The target is a DUF4097 domain-containing protein.

Target sequence: MAQKLIQKEFSSEEIHTLSIVDNAIYKITIYSSEEKNLKVLVHVSGEHSESMIIEEKISEETLELKTGFIPFIILENDKLAAHKVMAVEMEIVIPKTMSIEIKSVLASLETTGAIKNLAVSLENGSCVLNDFSGNAHLKTAAGNITVFAETSVSGKAISELGIVENELFSDGKFFVEAESINGNIKLLQTK

Starting binder sequence: PTDEEIVDAFLRYVEENGYDIEELKNPVPLMAAFTLFTQEFPQYEVNPRTKWRILKIARERLKQQ

The two are predicted to dock like this:
Amino acid sequence: MAQKLIQKEFSSEEIHTLSIVDNAIYKITIYSSEEKNLKVLVHVSGEHSESMIIEEKISEETLELKTGFIPFIILENDKLAAHKVMAVEMEIVIPKTMSIEIKSVLASLETTGAIKNLAVSLENGSCVLNDFSGNAHLKTAAGNITVFAETSVSGKAISELGIVENELFSDGKFFVEAESINGNIKLLQTK
Amino acid sequence: PTDEEIVDAFLRYVEENGYDIEELKNPVPLMAAFTLFTQEFPQYEVNPRTKWRILKIARERLKQQ
Repeated sequence: MAQKLIQKEFSSEEIHTLSIVDNAIYKITIYSSEEKNLKVLVHVSGEHSESMIIEEKISEETLELKTGFIPFIILENDKLAAHKVMAVEMEIVIPKTMSIEIKSVLASLETTGAIKNLAVSLENGSCVLNDFSGNAHLKTAAGNITVFAETSVSGKAISELGIVENELFSDGKFFVEAESINGNIKLLQTK
Repeated sequence: PTDEEIVDAFLRYVEENGYDIEELKNPVPLMAAFTLFTQEFPQYEVNPRTKWRILKIARERLKQQ
């Protein structure tokens, strides 16, 4: 079984925003913590997993992460590509005070813990926030949105074609806005 | 399995496979080790929220060593 683990660490002294705009990662998991550094684990599985890299760029206190790929698969043989499945997962440990932006056609997102500001735009994937406190703007096209929020969080939700369930109190200090085209949306209390 | 049972099994796995304990006091190497542990022993696979809780407990135990 071919697999690769990529480990990265970034100091939070110069980074206030993490931005992930990527269409190769299928699952992003975020854990917030009291630690000051941003830490990333990427798990790549599949025949050509050794060729995957993580591109990083810091500009104006924003860390941008995306997958990169040495294109030797394209140069080798297109008929072999039909049998190769590449799966990329990303796990991230972040400081609670960080702002996070995620945009992806492919990825699903799951978070655990408090996140100061979270902006998410997914097409195919679903979004799940656990033990959440903070401000969030969550959008999906196809995927469901589920938030398990602390009592400090209020929210609203609109789905064009899906079912909306909102059990959050109206007087929270933090606000979650959830929007979907086809997805069901559940805004629930953390138990 | 209970959280305690998973932590006990994971720490035995870490010991038996010769992991560097100082390295595992950091979250990312610890997460990587747990991923390999659950690949070998799928009965201990848990959702991300539970995984994070288990890793906090394991990390605390490792820091006391």

All structures and outcomes here are computed predictions that have not been tested by experiment.

Q: Is the binder mutation A32T tolerated without loss of predicted affinity?

A: No, predicted affinity falls sharply. A32, in the binder's third helix, rests against L41 on a target strand, and with threonine the complex can no longer be modelled reliably. Threonine branches close to the backbone and suits helices poorly, so it may crowd this spot or strain the helix. The starting design remains the current lead.

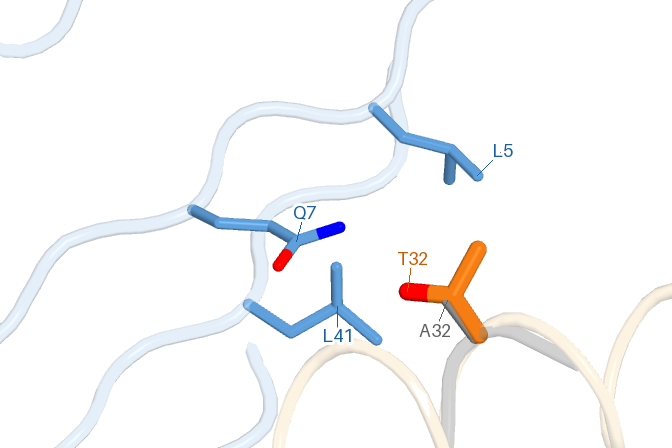
A32T laid onto the earlier pose near target L5, Q7 and L41, with the old side chain gray, the new one orange and target residues blue. Throughout, dashed lines are the polar contacts of just the one model drawn; the discussion ignores those that don't recur across predictions.

Q: How would you characterise the binding outcome of W52R?

A: Predicted binding is severely impaired. W52, in the binder's fourth helix, lies against target Y31 and V93, while the arginine mutant finds no dependable position. A broad aromatic ring probably covers this nonpolar patch in a way that a flexible, charged chain cannot. Tryptophan stays.

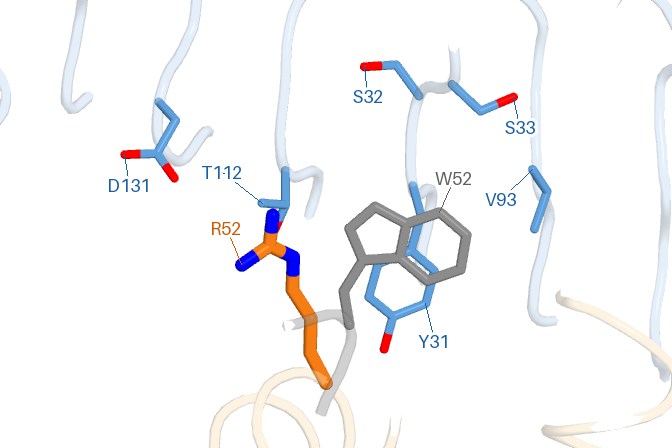
W52R with target Y31, V93 and nearby residues.

Q: Does P27A confer improved recognition of the target?

A: No; predicted recognition is essentially unaffected. P27, in the binder's third helix, leans on target K39, which alanine only grazes. The proline contact therefore seems to contribute little. With nothing gained, the current lead is unchanged.

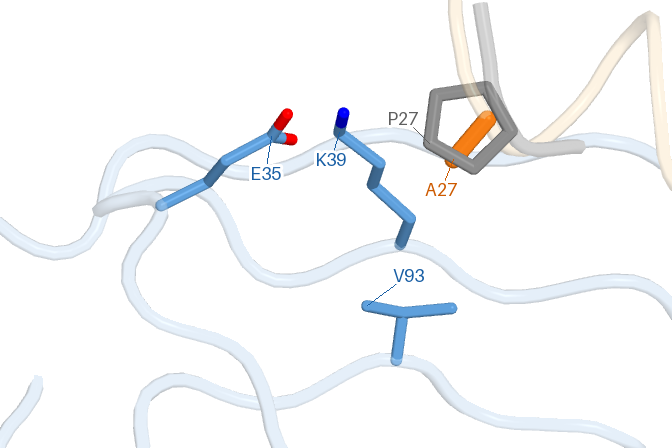
P27A with target E35, K39 and V93.

Q: Does P48K make the binder stick better to the target?

A: No, it is predicted to make binding much worse. P48, in the fourth helix, nestles against target T29, Y31 and E110. Lysine could in principle pair with that glutamate, yet no convincing complex emerges. The compact, rigid proline may matter both for fit and for the shape of the backbone, and it is kept.

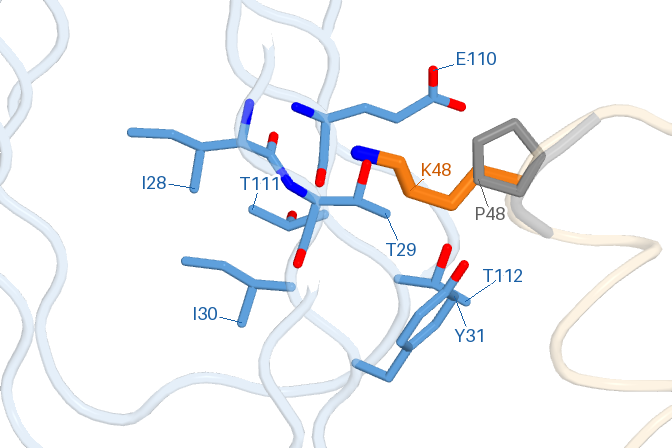
P48K laid onto the earlier pose, with target T29, Y31, E110 and their neighbours.

Q: Is V28R tolerated without loss of predicted affinity?

A: No, the predicted loss is large. V28, in the third helix, sits against target Q7, K39 and L41, and the mutant's placement is uncertain. Arginine brings bulk and a positive charge next to the target's K39, so repulsion or crowding is a plausible cause. The mutation is dropped.

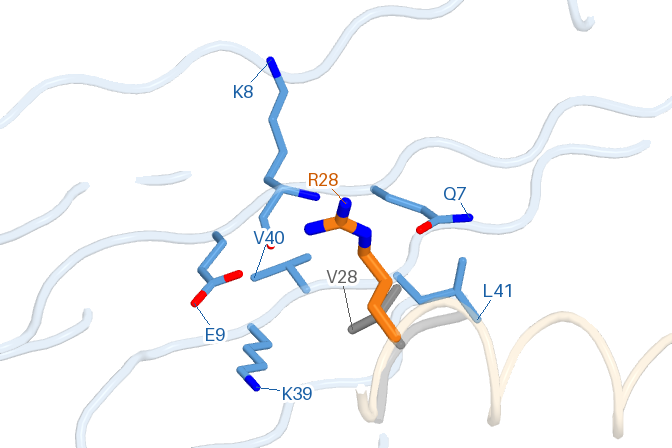
V28R laid onto the earlier pose, with target Q7, K39, L41 and their neighbours.

Q: How would you characterise the binding outcome of T35A?

A: Predicted binding is impaired. T35, in the third helix, only brushes target H43 and E91, yet with alanine the binding arrangement becomes unclear. Such light contacts do not fully explain the loss, though a shorter side chain may leave a gap. The current lead stands.

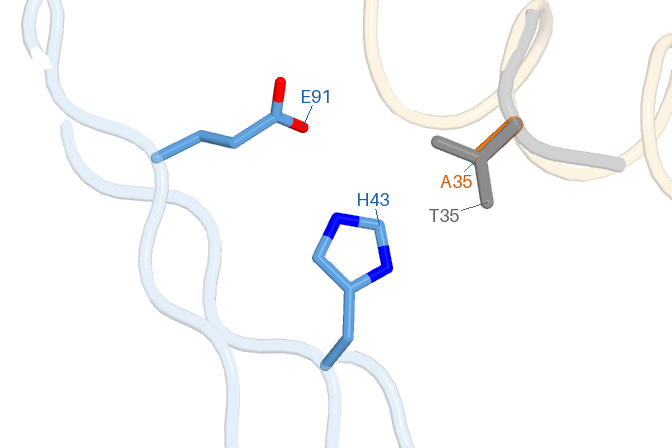
T35A with target H43 and E91.

Q: Does A32L confer improved recognition of the target?

A: No, predicted recognition worsens, though less than with A32T. Leucine might seem a natural partner for target L41, but it replaces alanine's contact with an arrangement too uncertain to interpret. Since leucine suits helices well, the difficulty is more likely fitting a branched side chain here. Alanine stays.

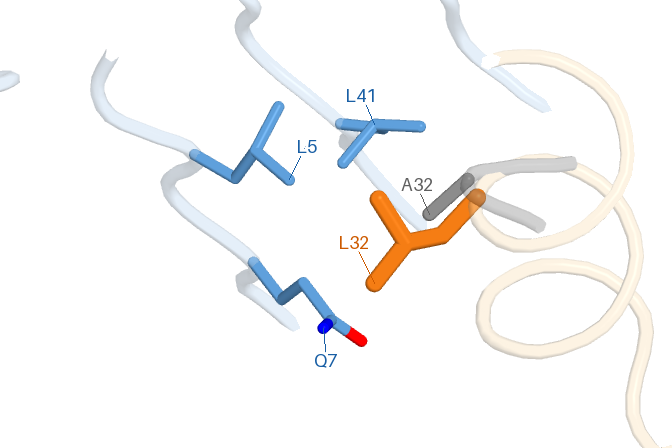
A32L with target L5, Q7 and L41.

Q: Does R59H make the binder stick better to the target?

A: No, it is expected to make binding worse. R59, in the fourth helix, forms a salt bridge with E35 in a target loop, while also lying near the like charge of target K39. The histidine mutant has no well-defined placement. Histidine is shorter and mostly neutral, so losing the bridge probably outweighs any relief from repulsion. Arginine is retained.

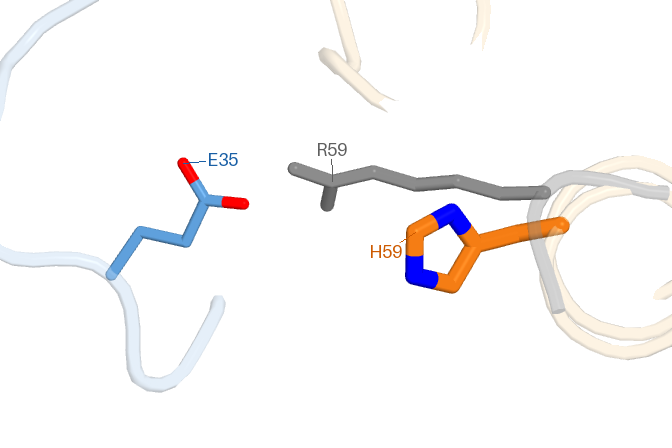
R59H with target E35.

Q: Is A32E tolerated without loss of predicted affinity?

A: Yes, with predicted affinity about unchanged. Alanine's contact with target L41 gives way to glutamate lying against target L5 and hydrogen bonding to Q7. Size alone therefore cannot explain the other results at binder position 32. Glutamate, unbranched near the backbone, can apparently reach toward other partners where threonine and leucine fit badly. The exchange brings no advantage and is not carried forward.

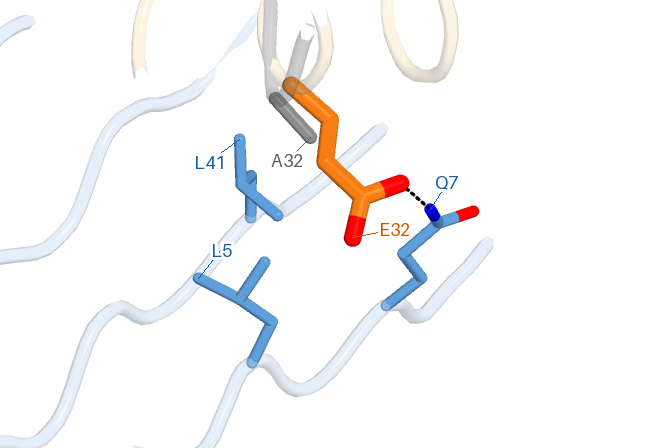
A32E with target L5, Q7 and L41.

Q: How would you characterise the binding outcome of P27W?

A: Predicted binding is greatly improved. Proline touches only target K39, whereas tryptophan keeps that contact and extends to V93. The large ring probably adds nonpolar coverage beside the patch that binder W52 already occupies. Together with P27A, this suggests that the gain comes from what tryptophan adds, since merely removing proline changes little. Binder P48 loses its contact with target Y31, but the mutant still becomes the current lead.

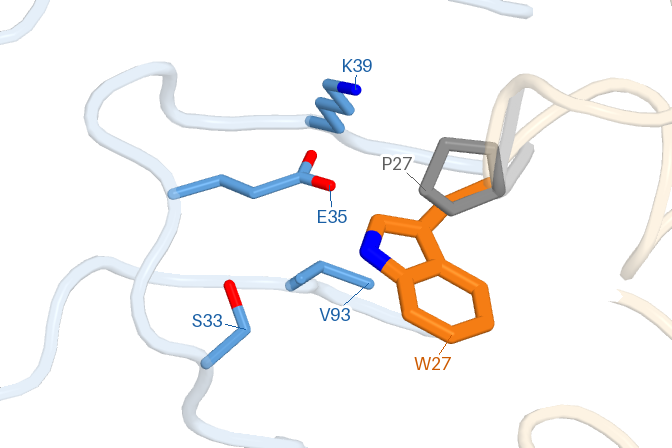
P27W with target S33, E35, K39 and V93.

Q: Does N26D, added to the P27W design, confer improved recognition of the target?

A: Yes, predicted recognition improves. N26, in a binder loop just before the third helix, has no consistent target contact, and aspartate makes only a glancing one with target K39. Its negative charge may attract that lysine or stabilise the start of the helix, although the contacts alone do not settle the reason. A hydrogen bond from binder Q39 to target H43 is lost. The current lead is now N26D+P27W.

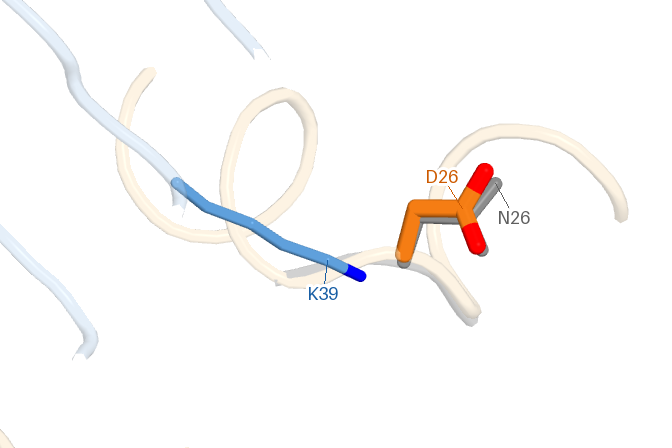
N26D with target K39.

Q: Does R59V make the binder stick better to the target?

A: No, it weakens predicted binding. Arginine's salt bridge with target E35 disappears, and valine makes no lasting contact in its place. As with R59H, the likely lesson is that reaching this acidic loop residue takes a long, positively charged side chain. The current lead keeps R59.

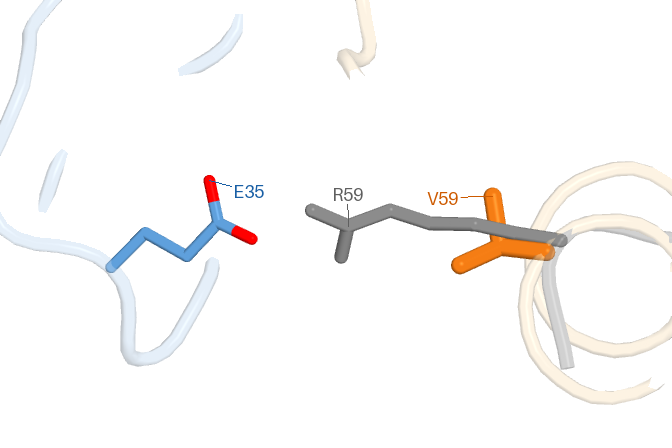
R59V with target E35.

Q: Is T35L tolerated without loss of predicted affinity?

A: Yes, and predicted affinity even improves. Threonine merely skims target H43 and E91, while leucine settles against the H43 side chain. Alanine does worse than threonine here and leucine does better, which suggests there is room to fill with a larger nonpolar group. The mutation is carried forward, making N26D+P27W+T35L the current lead.

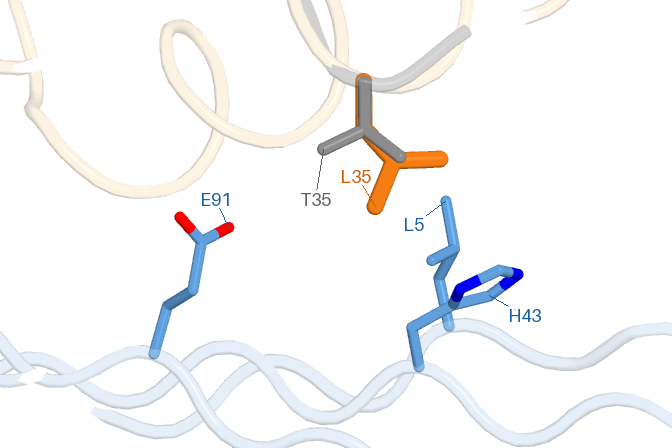
T35L with target L5, H43 and E91.

Q: How would you characterise the binding outcome of M31R?

A: Predicted binding is badly impaired. M31, in the third helix, fits among target Y31, L41 and V93, and with arginine no trustworthy complex is obtained. Methionine's flexible, nonpolar chain suits these surroundings, where burying a charge is probably costly. Methionine stays.

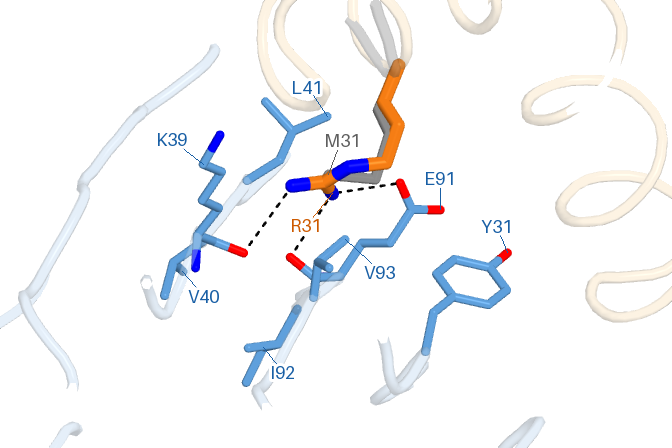
M31R with target Y31, L41, V93 and nearby residues.

Q: Does V28E confer improved recognition of the target?

A: No; predicted recognition stays roughly where it was. Glutamate keeps valine's contacts with target Q7 and K39, adds one with K8 and forms a salt bridge with K39. However, it gives up target L41 and approaches the like charge of E9. Elsewhere, binder M31 gains contact with target E91, and binder L36 with target L5. The gains and losses seem to cancel, so V28 is kept. The contrast with V28R, made on the starting design, suggests that this position accepts a negative charge more readily than a positive one.

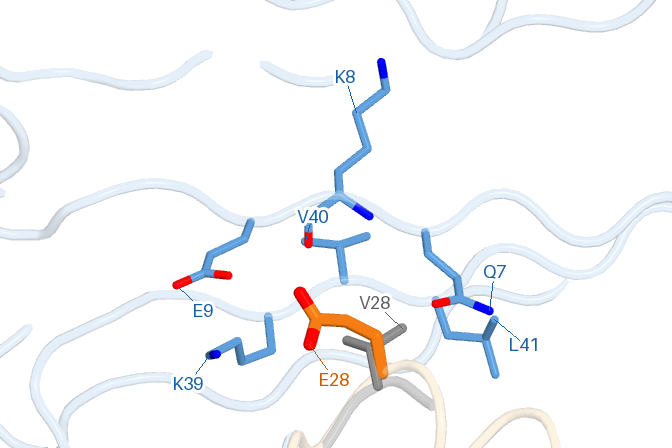
V28E with target Q7, K8, E9, K39 and L41.

The best design overall is N26D+P27W+T35L, which is confidently modelled on the target and predicted to bind far better than the starting design.

Final binder sequence: PTDEEIVDAFLRYVEENGYDIEELKDWVPLMAAFLLFTQEFPQYEVNPRTKWRILKIARERLKQQ

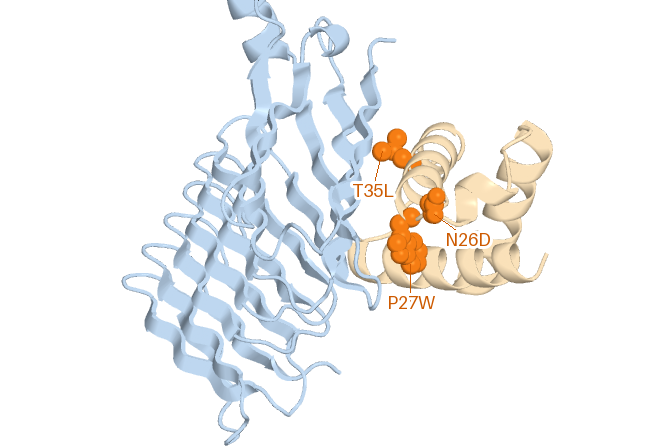
The whole final complex, with the target pale blue, the binder pale orange and the side chains that differ from the start shown as orange spheres.

The predictions favor a binder that covers the target's strand residues Y31, L41 and V93 with nonpolar side chains. Binder M31 meets all of these, and W52 lies over Y31, V93 and T112. Tryptophan at binder position 27 gives the largest predicted gain, and in the final model it touches target V93 and hydrogen bonds to target E35. Around this core, the models favor leucine at 35 against target H43, proline at 48 against target T29 and E110, and aspartate at 26 near target K39. Binder positions 28 and 32 do well with valine and alanine against target L41, and each accepts glutamate without benefit.

Polar contacts complete the interface. The predictions favor a long positive side chain at binder position 59 to pair with target E35. The final model also has salt bridges from binder R49 to target D131 and from binder K51 to target E91, plus a hydrogen bond from binder Q39 to target Q3, though no mutant tests these positions.

The predictions argue against arginine at binder positions 28, 31 and 52, lysine at 48, threonine or leucine at 32, shrinking 35 to alanine, and giving up the salt bridge at 59.